The target is S-adenosylmethionine decarboxylase proenzyme from Thermodesulfobacteriota.

Target sequence: MICAGKHLILELWGCKGEILDSESLIKEMLKKGVEVCGAKLKEIKTHKFNPQGLSAVALLNESYLSIHSWPEVGYAAVDIYTCAPHVDPERIVEIVKTYLRPQKMHMLNLSRGVTH

Starting minibinder sequence: GAEYETIDLPNPSPVEAAILSTFYRMALLQQGKSPEEAQKILKEMYKEFQEEEEEEEDEKERAKKLIKKYLEKAKKFGDPRAVVHLEMILELFQ

Predicted complex (target, then binder):
């Protein structure tokens, strides 16, 4: 049995700290990411750190999106996990780039050798 | 592209994926490891996960066992974001 899933780990550098520390903007970003990939949002959990920084996870059916932010250094870590073959995670990456506007992004793709 | 890297790991479960990404970031950001060293850590962790893959009917218990194991490692290291992330994942998969 082969799952056509994808797991992308994004490192985003050079983001503005006020964007990374905004719970409302981060929630909006996650909801938009879910919308553009055609998935249904089941739940969002968030946690704000003191004095700054945010963790958020959006649960979909057999997928999830997450972000962890370090506003103090302009860094965000984003996970995109999907096991749905019709979902294109690059659409989610575009949303993340639109909201966070990183100066530099590095992507690690964790995938099985699945044929397209 | 120098911006993209691929590691050939069999499709992890959502729980395994969350654990892998958490420890990848700890390796890079908190332990000062190179990307190559961090990726080696991911491969070693995934082999450990595979030792428990034979029981699909125990998937929830396997996921809880894995998260609790790595949550304790994150607590011992002292990375509060890693701890919160794994606790949030544990709550979602209860």
């Amino acid at each position: 049995m082969i799952c056509a899933g994808k797991h992308l780990i994004l490192e985003l550098w050079g983001c503005k700290g006020e964007i990374l520390d905004s719970e409302s903007l981060i929630k909006e970003m996650l909801k938009k990411g879910v919308e553009v990939c055609g998935a249904k949002l089941k739940e969002i959990k968030t946690h704000k750190f003191n004095p700054q920084g945010l963790s958020a996870v959006a649960l979909l059916n057999e997928s999830y999106l997450s972000i962890h932010s370090w506003p103090e250094v302009g860094y965000a870590a984003v996970d995109i996990y999907t096991c749905a073959p019709h979902v294109d995670p690059e659409r989610i990456v575009e949303i993340v780039k639109t909201y966070l506007r990183p100066q530099k992004m590095h992507m690690l793709n964790l995938s099985r050798g699945v044929t397209h | 592209g120098a911006e993209y890297e691929t590691i050939d790991l069999p499709n992890p479960s959502p729980v395994e994926a969350a654990i892998l990404s958490t420890f990848y970031r700890m390796a890079l950001l908190q332990q000062g490891k190179s990307p190559e060293e961090a990726q080696k850590i991911l491969k070693e962790m995934y082999k450990e996960f595979q030792e428990e893959e034979e029981e699909e009917e125990d998937e929830k218990e396997r996921a809880k066992k894995l998260i609790k194991k790595y949550l304790e490692k994150a607590k011992k290291f002292g990375d509060p974001r890693a701890v919160v992330h794994l606790e949030m994942i544990l709550e979602l998969f209860q």

All structures and binding outcomes described here are computational predictions, not measurements.

The first design carries p.Arg81His in the binder's fourth helix, where arginine packs against target Phe49 and Trp70 and hydrogen-bonds to the Ser69 backbone. The mutation has no appreciable effect on predicted binding. Histidine keeps the aromatic contacts and bonds to Trp70 instead, apparently an even exchange. The starting design remains the reference, the best so far, on which each new design is built.

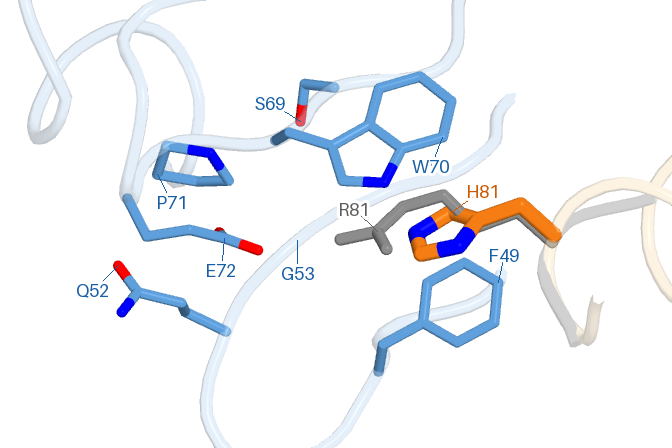
Binder mutation p.Arg81His near target Phe49, Ser69 and Trp70, with the old side chain gray, the new one orange and target residues blue. Dashes in these pictures mark polar contacts in a single prediction; a bond that most other predictions lack is treated as absent in the text.

In the first helix, p.Tyr24Phe alters a ring that rests on target Ile9 and Leu108. The model reports impaired binding, and the mutation is dropped. Phenylalanine retains Leu108 but loses Ile9. Although only a hydroxyl is removed, tyrosine seems better placed to bridge these hydrophobic residues.

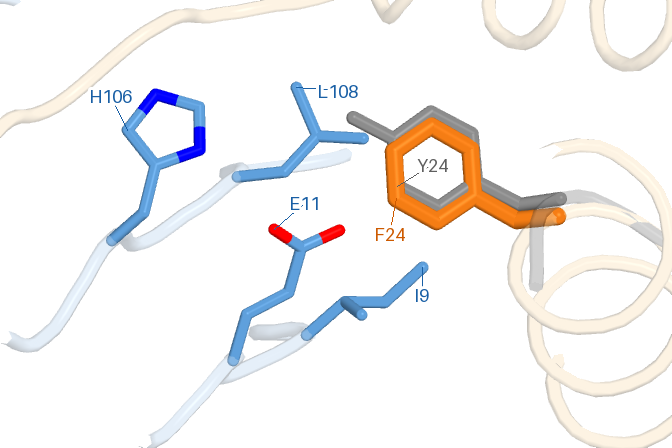
p.Tyr24Phe beside target Ile9 and Leu108.

The loop before that helix receives p.Pro12Tyr, at a proline whose only contact is a backbone hydrogen bond to target Tyr81. The prediction points to a gain in affinity, and this design becomes the reference. Tyrosine preserves that bond, packs against target His7, Tyr81, Leu110 and Arg112, and hydrogen-bonds to His7. A large ring with a polar tip probably suits this mixed surface, which proline leaves unused.

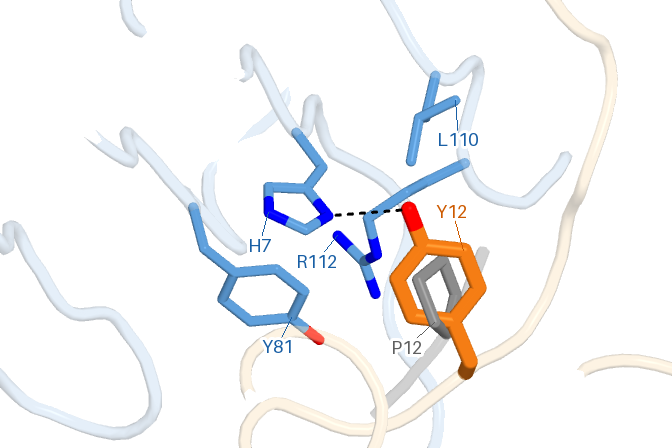
p.Pro12Tyr among target His7, Tyr81, Leu110 and Arg112.

The pair p.Ala17Val + p.Arg81Lys changes an alanine lying against target His7, Tyr64 and Tyr81, and the arginine on target Phe49 and Trp70. Once they are introduced, the modelled interaction weakens sharply, and the pair is rejected. No reliable placement of the binder emerges. Branched valine may crowd the rings, or lysine may lack the flat face that arginine and histidine share, but the effects cannot be separated.

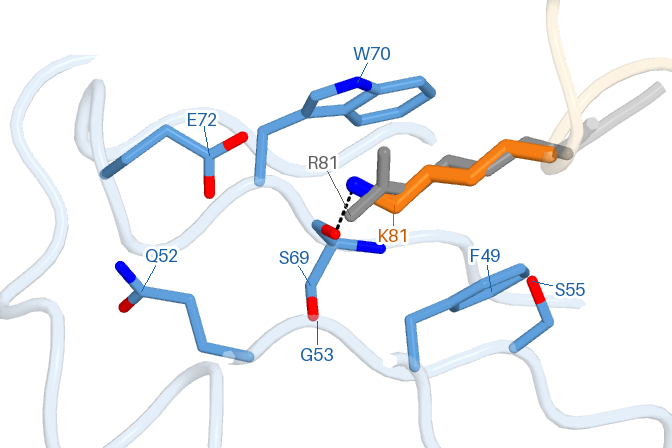
p.Arg81Lys near target Phe49, Ser69 and Trp70.

In p.Gly1Ser + p.Glu91Ile, the glycine pairs with the backbone of target Met105, and the glutamate forms a salt bridge with target Lys45. The computed effect on binding is neutral, leaving the reference unchanged. Serine adds a backbone bond to target Gln103, while isoleucine still touches Lys45 without the charge pairing. Either the salt bridge matters little or the changes offset each other.

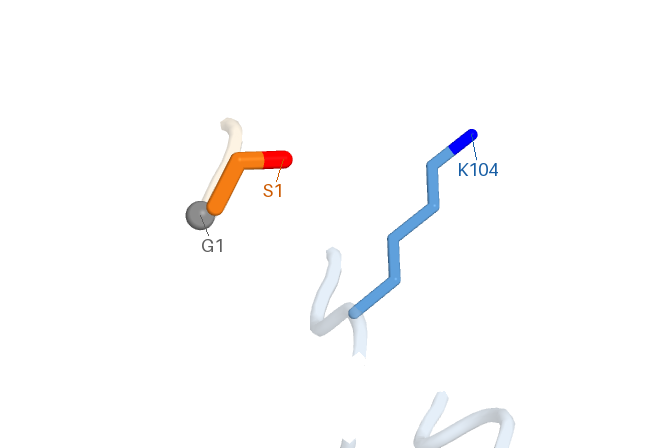
p.Gly1Ser beside target Lys104.

With p.Leu28Phe + p.Leu42Tyr, the binder exchanges one leucine that grazes target Glu11 and another that packs on target Leu110. This variant is predicted to bind worse and is set aside. Phe28 finds no stable partner. Tyr42 keeps Leu110, but binder Ile7 and Leu9 lose their backbone bonds to target Ser111, suggesting that the added bulk disturbs the pairing of binder and target strands.

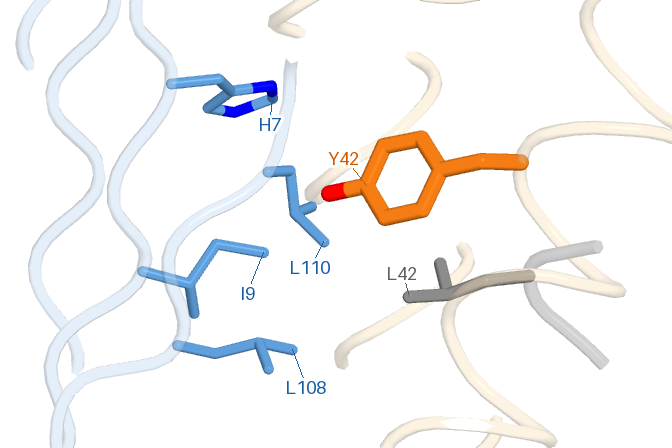
p.Leu42Tyr near target Leu108 and Leu110.

The mutations p.Glu3Phe + p.Pro10Arg lie at opposite ends of the binder's first strand. Glu3 pairs with the backbone of target Met105 and Met107 and packs on His106, while Pro10 brushes target Arg112 and Gly113. Together they greatly weaken predicted binding and are discarded. The model finds no dependable arrangement, so new contacts cannot be read. Losing proline's rigidity or placing a positive charge near Arg112 could contribute, as could the new ring.

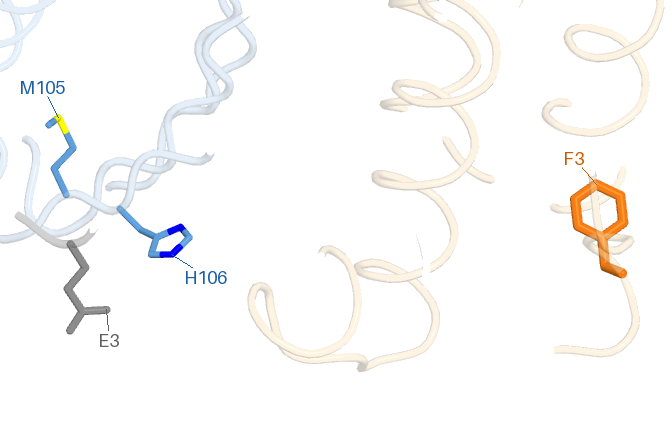
p.Glu3Phe overlaid on the reference complex, beside target Met105 and His106.

Next, p.Leu29His + p.Arg81His replaces a leucine resting on target Tyr75 and the arginine on target Phe49 and Trp70. The model indicates improved binding, and both mutations enter the reference. His29 still packs on Tyr75 and now hydrogen-bonds to it and to target Glu11, while His81 keeps the aromatic contacts. Since p.Arg81His alone was neutral earlier, the gain probably comes from His29 meeting polar groups that leucine cannot satisfy.

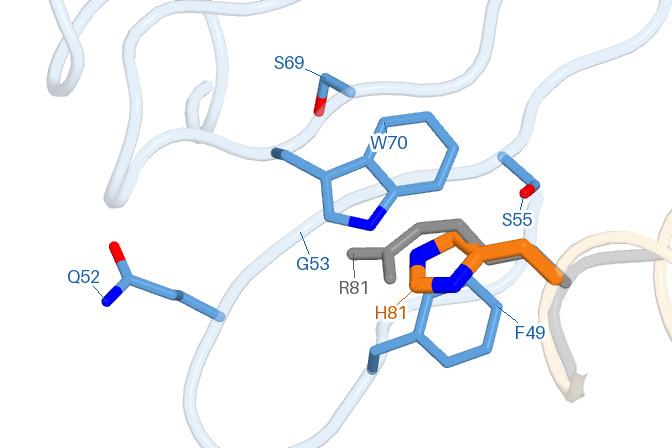
p.Arg81His with target Phe49 and Trp70.

The combination p.Ser13Asn + p.His81Arg changes a loop serine that hardly reaches target Tyr81 and reverts the histidine on target Phe49 and Trp70. The prediction suggests no real difference, so the reference stands. Asparagine remains marginal, and arginine recovers its bond to the target Ser69 backbone. That bond again appears to offer no advantage over histidine.

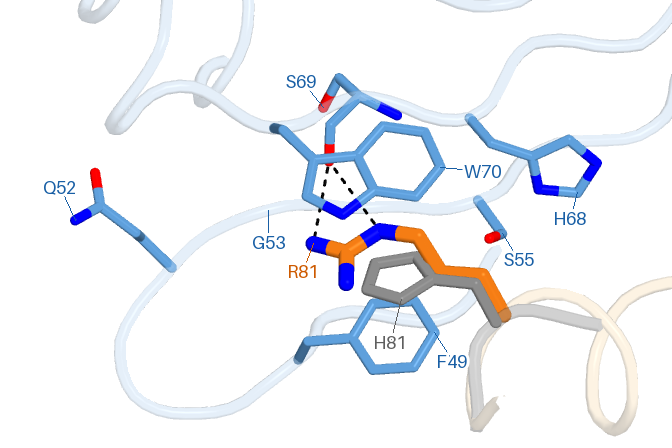
p.His81Arg near target Phe49, Ser69 and Trp70.

In p.Ile7Thr + p.Ser13Phe, the same serine changes along with a strand isoleucine that packs on target Leu108 and Leu110 and pairs with the backbone of Asn109 and Ser111. With these in place, the computed interaction weakens greatly, and neither is kept. The binder shifts: Phe13 lies against target Tyr81 and Arg112, Thr7 only skims target Met1, and strand contacts with target His106 and Met107 disappear. Threonine may be too small and polar to anchor the strand, or phenylalanine may draw the binder out of position.

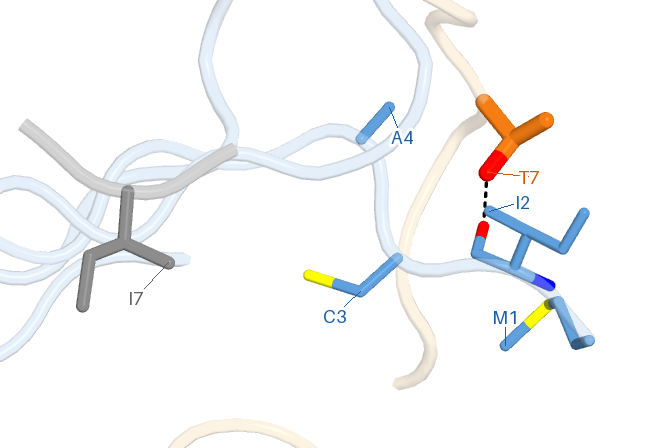
p.Ile7Thr with the binders superposed, near target Met1, Ile2 and Cys3.

The single mutation p.Ile7Leu revisits this isoleucine on target Leu108 and Leu110. Its effect on predicted binding is neutral, and it is not adopted. Leucine gives up Leu108 but retains Leu110 and the backbone pairing, so a hydrophobic side chain of similar size seems sufficient.

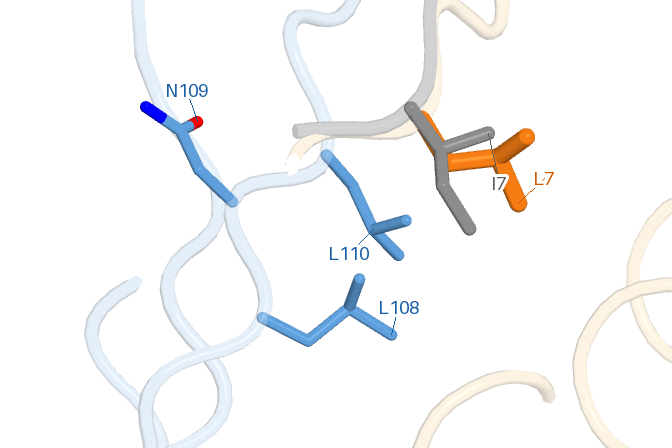
p.Ile7Leu against target Leu108, Asn109 and Leu110.

The design p.Gln39Tyr + p.Pro80Val alters a second-helix glutamine that packs on target Leu108 and a proline at the fringe of target Phe49. It is expected to bind about as well as the reference, which is retained. Tyrosine takes over the Leu108 contact and valine packs on Phe49, but binder Glu5 loses target His106. Extra hydrophobic surface at these sites appears to bring no net benefit.

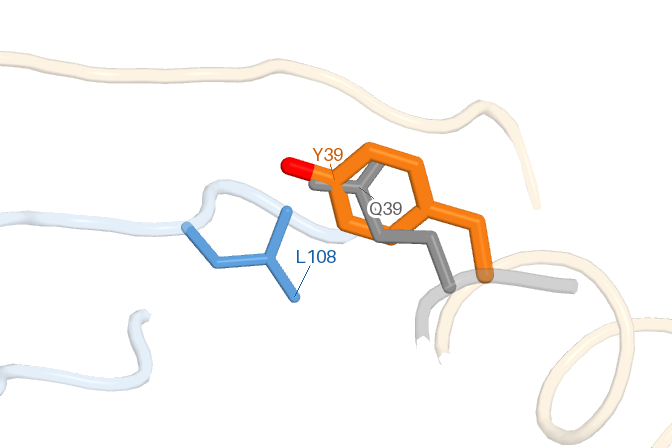
p.Gln39Tyr beside target Leu108.

In p.Ser21Lys + p.Met88Gln, the serine touches target Ile9 and hydrogen-bonds to Asp79, while the methionine spreads across target Lys45, Thr46, Ser55, Ala56 and Val57. The pair weakens modelled binding and is rejected. Lysine reaches target Ser66 and His68, and binder Arg25 loses several polar contacts. Glutamine bonds to Ser55 but packs only on Val57. The new hydrogen bonds may not repay the lost packing, or lysine may crowd a site fitted to serine.

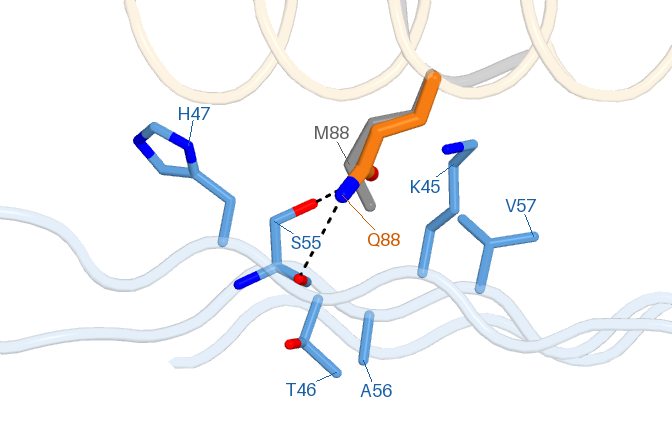
p.Met88Gln near target Lys45, Thr46, Ser55, Ala56 and Val57.

The pair p.Ala17Met + p.His85Leu changes the alanine against target His7, Tyr64 and Tyr81 and a histidine hydrogen-bonded to target His68. The model gives severely impaired binding, so the reference is unchanged. Methionine loses Tyr64, binder Tyr12 no longer packs on His7, and leucine touches His68 without bonding to it. Crowding at position 17 and the lost hydrogen bond are both plausible causes.

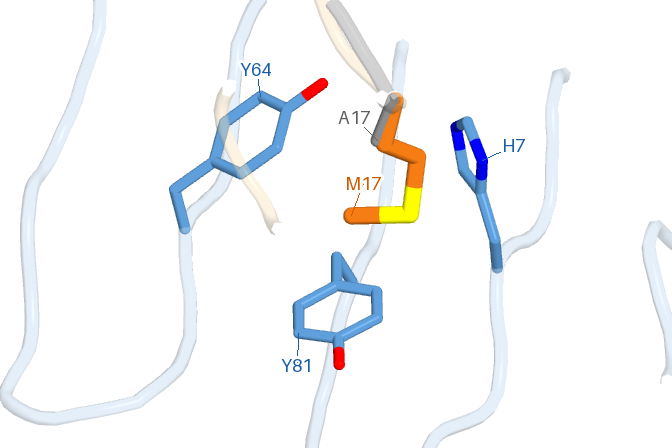
p.Ala17Met among target His7, Tyr64 and Tyr81.

In p.Asn11Asp + p.Ala17Trp, that alanine changes together with a loop asparagine touching target Ile2. The prediction implies a loss in affinity, and the pair is dropped. Yet aspartate forms a salt bridge with target Arg112, and tryptophan packs widely, from target His7 to Leu110, and bonds to Tyr64. These gains do not explain the result, although binder Ile7 losing Leu110 hints that the large ring displaces its neighbors.

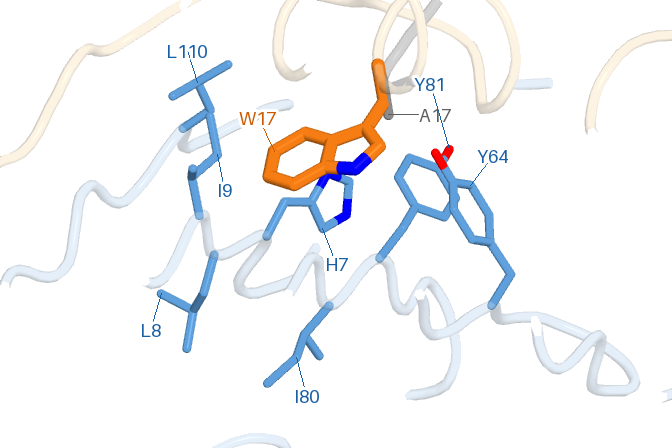
p.Ala17Trp among target His7, Ile9, Tyr64, Tyr81 and Leu110.

The mutation p.Arg25Leu removes a first-helix arginine that forms salt bridges with target Glu11 and Asp79 and bonds to the backbone of Leu10 and Val78. After this change, the predicted interaction persists essentially unaltered, and the reference keeps arginine. Leucine packs on target Ile9 and Ala77. Burying charged groups costs them their contact with water, which may explain why simple hydrophobic packing can match this polar network.

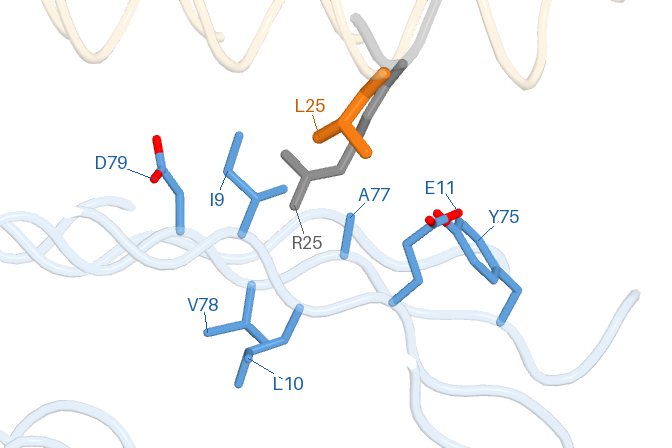
p.Arg25Leu near target Ile9, Glu11, Ala77 and Asp79.

The design p.Glu5Tyr + p.Asn11Pro replaces the asparagine on target Ile2 and a strand glutamate that touches target His106 and pairs with the backbone of Met107 and Asn109. The computed effect on binding is favorable, making this the new reference. Tyrosine keeps the pairing and packs on target Leu108, and proline rests on target Gly113. Binder Leu9 and Tyr12 gain backbone bonds to Gly113 and Arg112, respectively. Proline may set the loop in a shape that extends the pairing while tyrosine covers hydrophobic surface, though neither is tested alone.

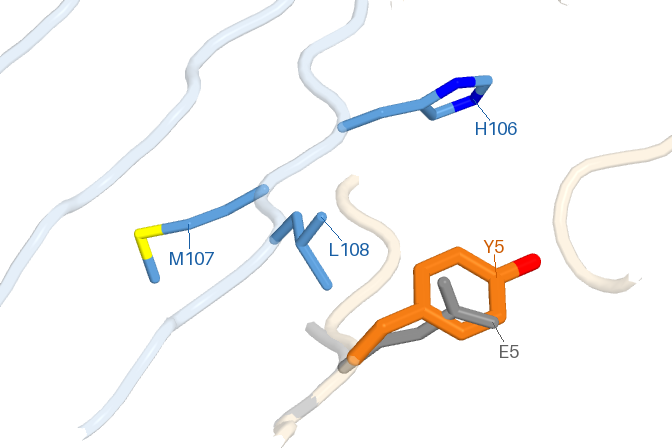
p.Glu5Tyr beside target His106, Met107 and Leu108.

On this background, p.Ile7Leu again replaces the isoleucine packed on target Leu108 and Leu110. The variant is predicted to bind about as well and is not carried forward. As before, leucine loses Leu108 but holds Leu110 and the backbone bonds, which appears to be enough.

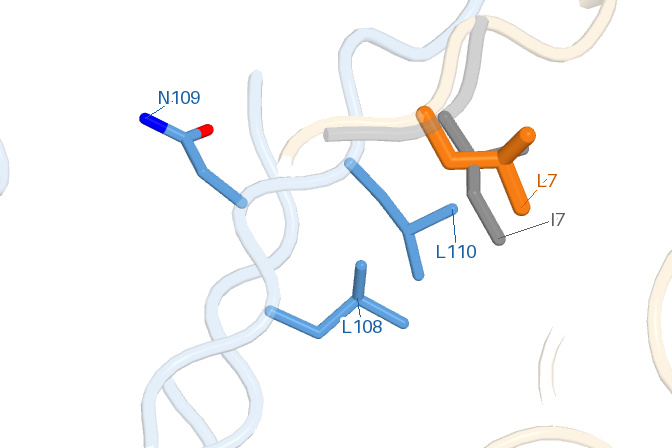
p.Ile7Leu along target Leu108, Asn109 and Leu110.

The pair p.Tyr24Val + p.Glu91Asn changes the tyrosine spanning target Ile9 and Leu108 and the glutamate resting on target Lys45. It greatly weakens predicted binding and is rejected. Valine scarcely reaches Leu108, asparagine has no lasting contact, and binder Arg25 loses target Leu10 and Glu11. Position 24 is the likelier cause, since phenylalanine there also loses Ile9 and fares worse, but a contribution from Asn91 cannot be excluded.

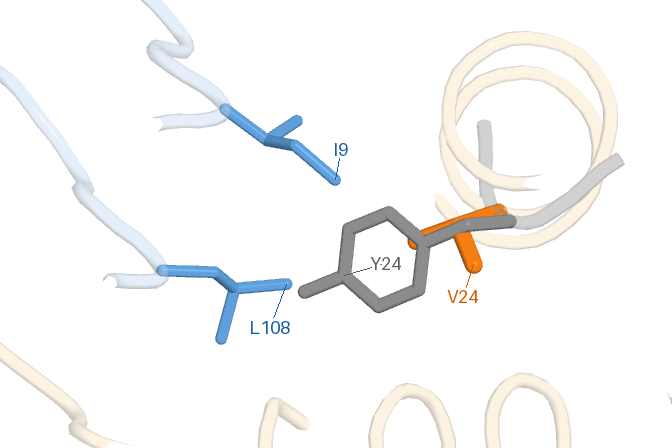
p.Tyr24Val near target Ile9 and Leu108.

The best design overall carries p.Glu5Tyr + p.Asn11Pro + p.Pro12Tyr + p.Leu29His + p.Arg81His. It is predicted to bind far better than the starting design, with a confidently modelled interface.

Final sequence: GAEYYTIDLPPYSPVEAAILSTFYRMALHQQGKSPEEAQKILKEMYKEFQEEEEEEEDEKERAKKLIKKYLEKAKKFGDPHAVVHLEMILELFQ

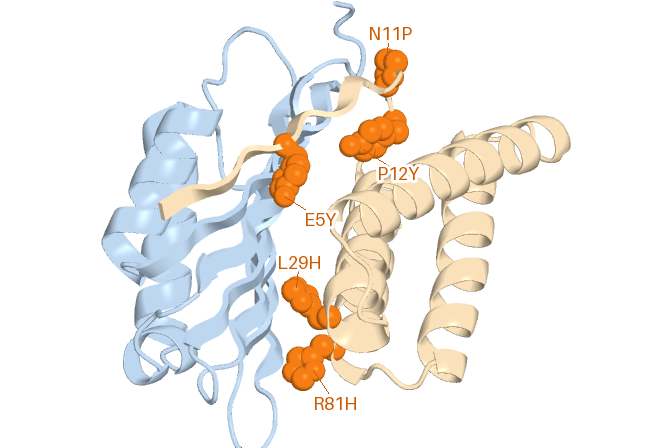
The final complex, with the target pale blue, the binder pale orange and side chains that differ from the start as orange spheres.

Against this target, the predictions favor a binder strand that pairs with the target backbone from Met105 to Gly113, with isoleucine or leucine at binder position 7 over target Leu110. They favor Tyr5 and Pro11 as a pair and, with the clearest single-mutation support, Tyr12 against target His7 and Tyr81. In the first helix they prefer tyrosine at 24 across target Ile9 and Leu108, and probably histidine at 29 to bond with target Glu11 and Tyr75. Position 25 accepts arginine or leucine. In the fourth helix, arginine or histidine at 81 suits target Phe49 and Trp70.

The evidence for keeping Ala17 and Ser21 small, His85 able to bond with target His68, and Met88 long and hydrophobic comes only from paired mutations. With the same caution, the predictions disfavor a small polar residue at binder position 7, aromatic bulk at 28 and 42 together, and changes that disrupt the strand pairing. Added contacts alone are a poor guide, and appear most useful when they leave the existing fit intact.